# Designing a nanobody against a transthyretin/hydroxyisourate hydrolase domain protein

The target is a transthyretin/hydroxyisourate hydrolase domain-containing protein from Actinomycetes.

Target sequence: MKLSIHITDSAFGVAAADVDVLLRCHVDGGWKDLVRGRTGADGTLAVWSGAPLESGVYQLVCDLDGYYAILGTVPLHPRAIVEFRVSDPVADLHLPLVVSSHSCLSYRGVS

Starting nanobody, numbered sequentially along the chain: EVQLVESGGGLVQAGGSLRLSCVASGITISGKYMAWYRQPPGNERDWVATISIDMIYYADSVKGRFTVSRDNAKNTLYLQMNSLEPEDTATYYCWDNYNQIWGQGTLVTVSS

This is the structural model for those sequences.
Amino acid sequence: MKLSIHITDSAFGVAAADVDVLLRCHVDGGWKDLVRGRTGADGTLAVWSGAPLESGVYQLVCDLDGYYAILGTVPLHPRAIVEFRVSDPVADLHLPLVVSSHSCLSYRGVS
Amino acid sequence: EVQLVESGGGLVQAGGSLRLSCVASGITISGKYMAWYRQPPGNERDWVATISIDMIYYADSVKGRFTVSRDNAKNTLYLQMNSLEPEDTATYYCWDNYNQIWGQGTLVTVSS
């Protein structure tokens, strides 16, 4: 199973590098943290790879305040939270995220 | 220059135990997704165990026999392998999910 994210900054037409990302899973009415990472120079992060990811509901929490602080901007969304379902523990999932200081767009990418 | 160096492999009789070590350099492993994989002779690399922030996962074939842990002060990941079976014979690899890197591996041979 590979779960990946690709963050792009539409305001500047560039990859969103050094964005902090948290993966967490919904368990027993709450959230358990699984892994933290940071996007690379190309805006990508391999969030989870190799092991199966159990069926359930998950969130990717992306720190936009931290990213835009370096650029001197206060974003409308201090973080982007993408909640998604995993139905097949071994299937790959790619989640592009397009951000600006005023918008967030997420969808399932073609891997 | 991130590096992972596995050690502790060797020849062991069925039913025996070994503890593998993976010493990391160039990264801090505390609070990170780290994993153990193994590659049996002539076969593909298989997932064994994962340690994450709040959760630990094991492959069904090793549950109850293998335990993953880490020592943050030594920046070292461990795999305690008990009740070893001949089917556990493989080269064991440490995996750093964030940097997408493998260690060089340590060979475990379990004789019947």

All structures and binding outcomes here come from computation, not measurement.

## CDR2 and CDR3 along the target strands

The first mutant, S52A+N97R, is predicted to be strongly deleterious. In the starting binder, Ser52 in CDR2 hydrogen-bonds to the backbone of target Leu34, while Asn97 in CDR3 bonds to target Val47 and Ser49. Alanine lacks the hydroxyl and arginine may be too long, but the mutant has no reliable pose in which to check either idea.

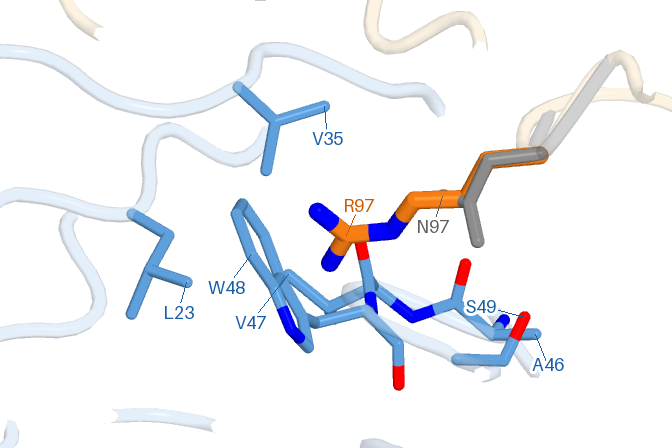
N97R overlaid on the starting pose, with the old side chain gray, the new one orange and target residues, including Val47 and Ser49, blue. These views use one predicted model apiece and draw its polar contacts as dashes; the text goes by what most predictions agree on, which may be fewer bonds.

I53V+D54W+N97D is also expected to be a much weaker binder than the start. Binder Ile53 and Asp54 normally pair backbone to backbone with target Leu34 and Asp33. No convincing complex emerges, perhaps because reshaping CDR2 disturbs that pairing, or because Asp97 lacks asparagine's side-chain hydrogen-bond donor.

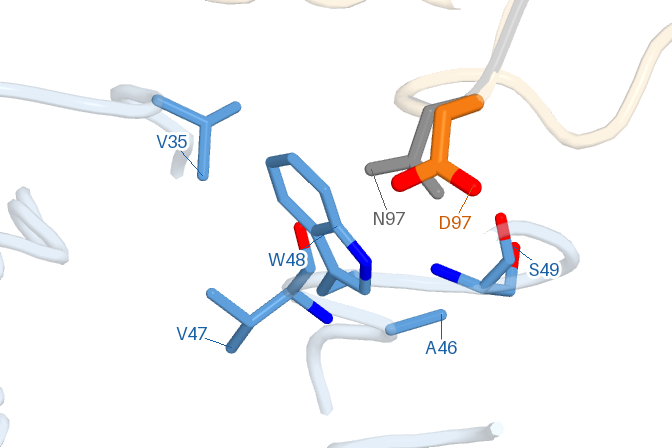
N97D on the starting pose, beside target Val47, Trp48 and Ser49.

For D54S+Y57N+N97Y, the prediction is strongly deleterious. It removes the binder's Tyr57 ring from target Trp48, shortens residue 54 and puts a bulky ring in place of the Asn97 amide. Any of these could explain why the binder cannot be placed reliably.

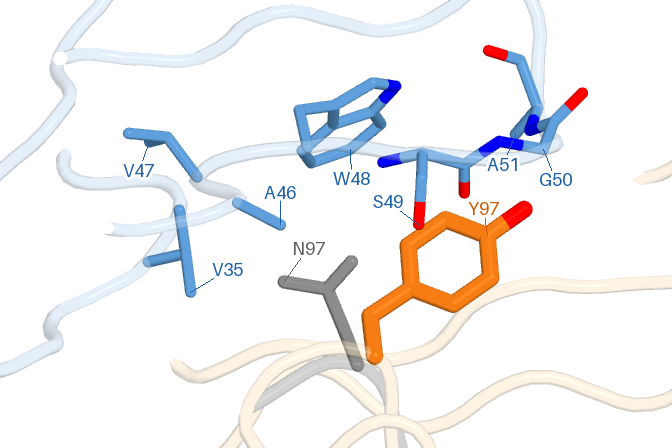
N97Y superimposed on the starting pose, near target Val47 through Ala51.

T50S+S52G is expected to give a far weaker binder. Binder Thr50 rests against target Trp48, and Ser52 against target Leu34. Trimming both plausibly removes support from this hydrophobic patch, although the resulting pose is uncertain. The start remains the current lead.

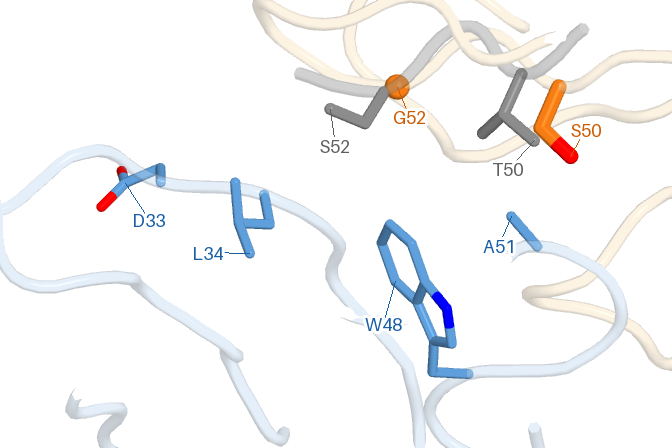
T50S+S52G with target Leu34 and Trp48.

## CDR1 and the loops around target Leu34, Val35 and Trp48

Y33L+D54E is predicted to be strongly beneficial and becomes the current lead. In CDR1, Leu33 keeps tyrosine's packing against target Val35 and Trp48 but gives up a hydrogen bond to the target Ser49 backbone. Binder Glu54 retains the backbone pairing with target Asp33, and still sits near that residue's like charge.

Elsewhere, framework Tyr37 gains a bond to the target Gly50 backbone, while binder Ser52 loses its bond to target Leu34. Leucine may let the binder settle better on the hydrophobic patch, but the two swaps cannot be credited separately.

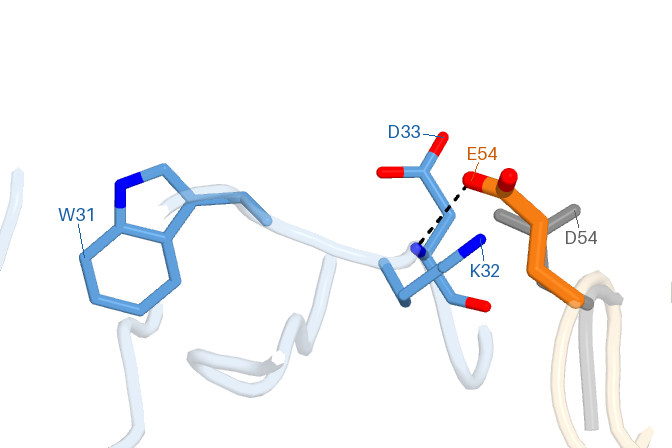
D54E beside target Trp31, Lys32 and Asp33.

Built on this lead, S52M+E54H+N97Q is expected to bind much more weakly. Met52 reaches target Trp48, and Gln97 bonds to the backbone of target Ala46 and Val47 instead of Val47 and Ser49. His54 loses the pairing with target Asp33. The whole pose shifts and binder Thr50 leaves Trp48, so the new contacts seem to come at the expense of better ones.

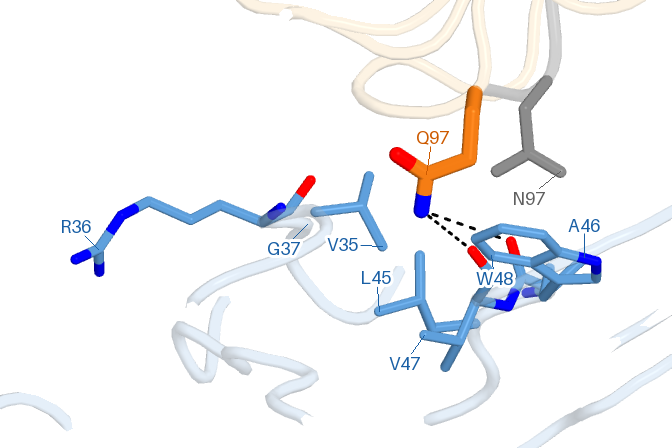
N97Q with target Ala46, Val47 and Trp48.

S52K+E54K is predicted to be highly deleterious. On paper, Lys54 replaces repulsion from target Asp33 with attraction, yet no dependable pose results. Target Lys32 is also close and could repel it, while Lys52 brings a long, charged side chain to target Leu34.

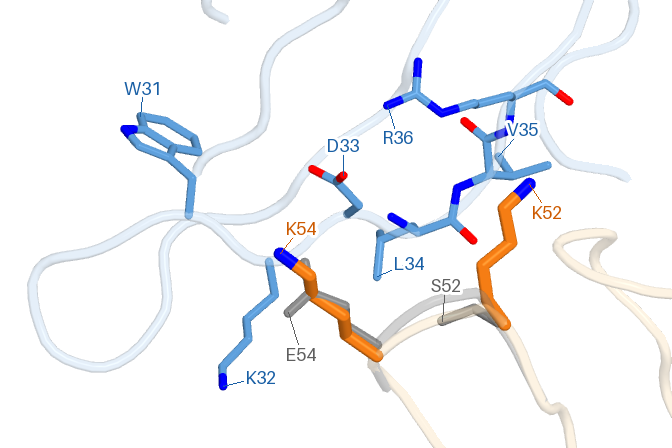
S52K+E54K laid onto the lead's pose, near target Lys32, Asp33 and Leu34.

With E54V+Y98L, a far weaker binder is expected, and its placement is unresolved. The lead's Tyr98 in CDR3 only grazes target Gly37, Arg38 and Leu45, whereas its Glu54 lies against target Lys32 and Asp33. That makes the valine the likelier problem, though this is an inference.

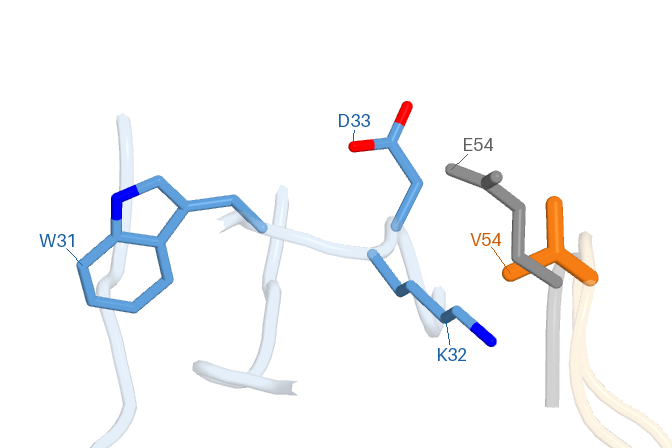
E54V next to target Trp31, Lys32 and Asp33.

G31A+L33M is predicted to be neutral, so the current lead stays. Met33 covers target Val35 and Trp48 as leucine does, and Ala31 loses only a glancing contact with target Arg36. Binder position 33 appears to accept either of these similarly sized hydrophobic residues.

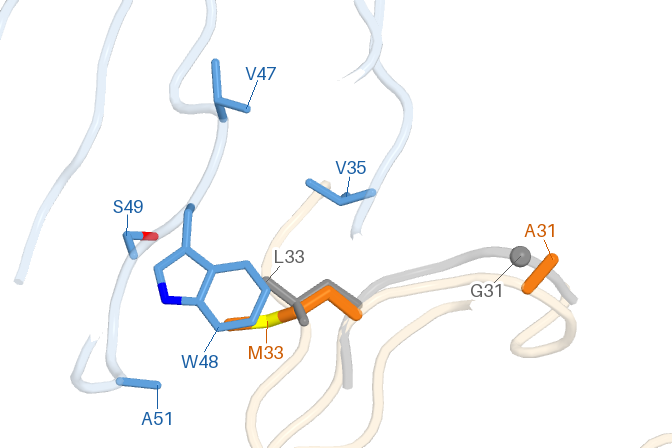
G31A+L33M with target Val35 and Trp48.

L33G+S52T is expected to be a weaker binder. Thr52 adds contacts with target Val35 and Trp48, but Gly33 hardly reaches Val35 and leaves Trp48 altogether. Binder Tyr37 also loses its bonds to the target backbone. The lost leucine packing probably outweighs whatever threonine adds.

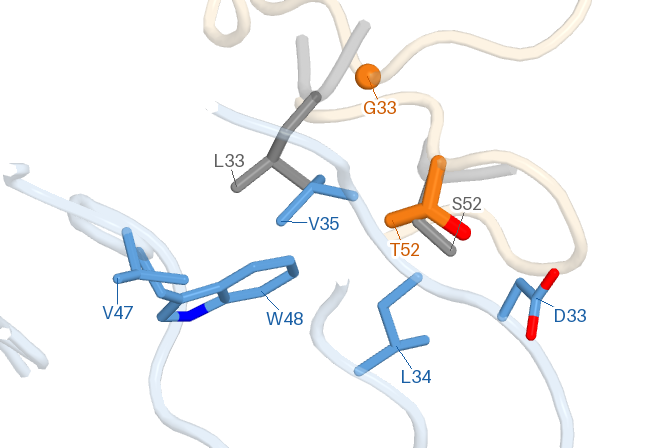
L33G+S52T around target Leu34, Val35 and Trp48.

## CDR3 and the flanks of CDR2

The N97R+Y98K pair is predicted to be severely deleterious, and it yields no trustworthy complex. It replaces the binder amide that bonds to the backbone of target Val47 and Ser49. It also adds two positive charges in the neighbourhood of target Arg38, so both fit and repulsion may matter.

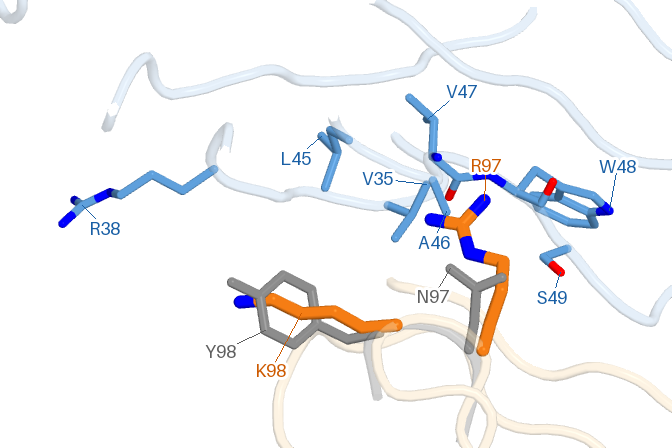
N97R+Y98K on the lead's pose, with target Arg38, Val47 and Ser49.

G31Y+S52Y+M55W is expected to bind far more weakly. In the lead, Ser52 and Met55 both touch target Leu34, with Met55 also against target Lys32. Large rings could crowd this strand pairing, but without a reliable pose that remains a guess.

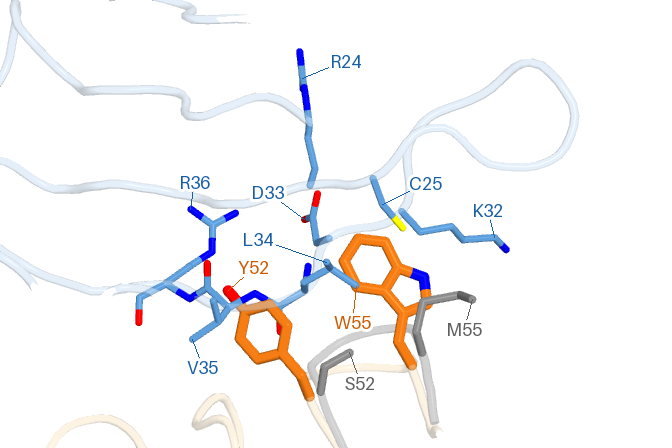
S52Y+M55W overlaid on the lead's pose, near target Cys25, Lys32 and Leu34.

S52T+Y57F+N99D is predicted to be beneficial, and all three swaps carry forward. Thr52 keeps target Leu34 and adds Trp48, while Phe57 keeps target Trp48 and the target's own Glu54 and adds Leu34. An extra methyl group and one fewer hydroxyl plausibly suit this nonpolar surface. Binder residue 99 makes no persistent contact before or after, so the contacts do not explain any part it plays.

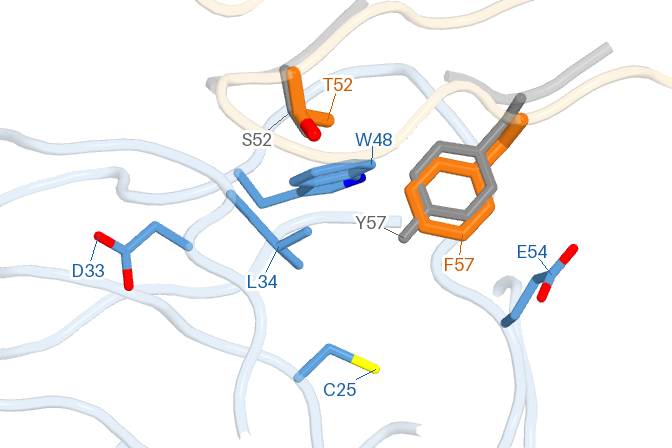
S52T+Y57F with target Leu34, Trp48 and Glu54.

Against the updated lead, L33E+Q100G is expected to be a much weaker binder. Glu33 still lies on target Val35 and Trp48, but burying a carboxylate there is probably costly. Gly100 loses glutamine's hydrogen bond to target Ser49, and binder Asn97 loses its bond to that residue's backbone.

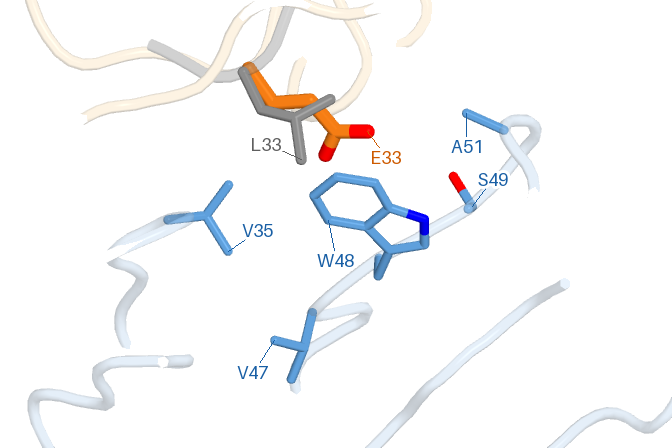
L33E beside target Val35, Trp48 and Ser49.

N97H+Y98D is predicted to be beneficial and takes over as the current lead. His97 preserves the bond to the target Ser49 backbone, adds one to its side chain, and packs against target Trp48 and Ser49. Imidazole may suit this spot because it combines hydrogen bonding with a compact, flat surface.

Asp98 just brushes target Val35, whereas Tyr98 had no steady contact in the previous lead. The pair comes out ahead even though binder Gln100 loses its bond to target Ser49 and framework Trp47 leaves target Ala51.

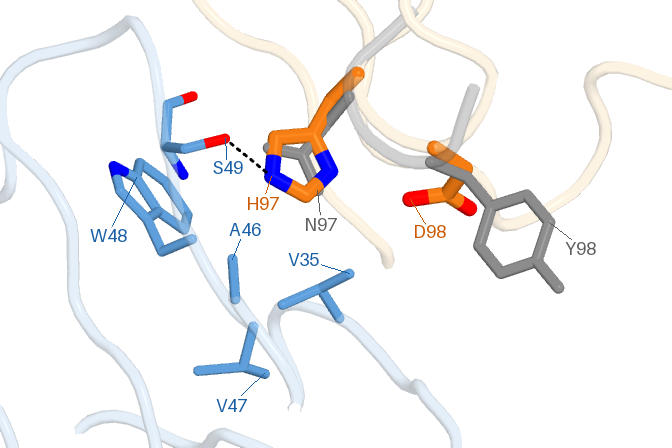
N97H+Y98D with target Val35, Trp48 and Ser49.

L33N+F57R+D98R is predicted to be strongly deleterious, with no well-defined pose. Binder Leu33 and Phe57 together cover target Leu34, Val35 and Trp48, and polar or charged replacements likely match that patch poorly. The charge reversal at binder position 98 may also contribute.

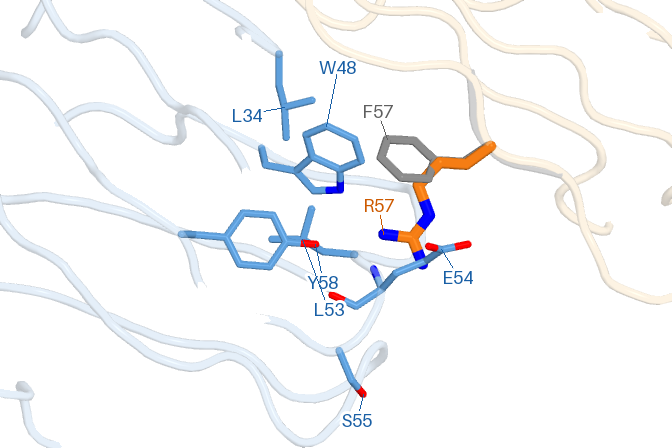
F57R placed on the lead's pose, near target Leu34, Trp48 and Glu54.

## The interface as a whole

The best design overall carries Y33L+S52T+D54E+Y57F+N97H+Y98D+N99D. It has a confidently modelled interface and is expected to be a much stronger binder than the start.

Final sequence: EVQLVESGGGLVQAGGSLRLSCVASGITISGKLMAWYRQPPGNERDWVATITIEMIFYADSVKGRFTVSRDNAKNTLYLQMNSLEPEDTATYYCWDHDDQIWGQGTLVTVSS

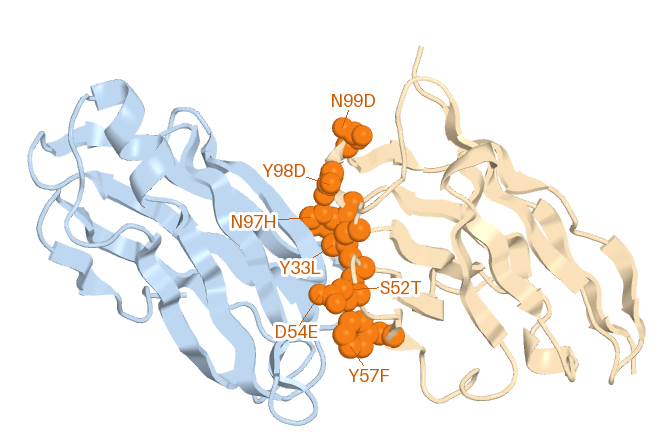
The final complex, with the target pale blue, the binder pale orange and side chains that differ from the start as orange spheres.

The predictions favor a largely nonpolar cover over target Leu34, Val35 and Trp48. On the binder, that means leucine or methionine at 33, threonine at 50 and 52, and phenylalanine at 57. They also favor keeping Ile53 and Glu54 paired with the target backbone, despite the nearby like charge, with Met55 packed alongside. At target Ser49, the preferred partner is a compact hydrogen-bond donor at binder position 97, with histidine in the best design and asparagine workable. Binder Tyr37, Trp47 and Trp95 complete the site around target Gly50 and Pro52.

The predictions disfavor mutants with glycine, asparagine or glutamate at binder position 33, anything tried other than serine or threonine at 52, or loss of the acid at 54. The same goes for losing the ring at 57, and for arginine, aspartate, glutamine or tyrosine at 97. Every mutant combines several swaps, so these preferences are patterns across combinations rather than isolated effects.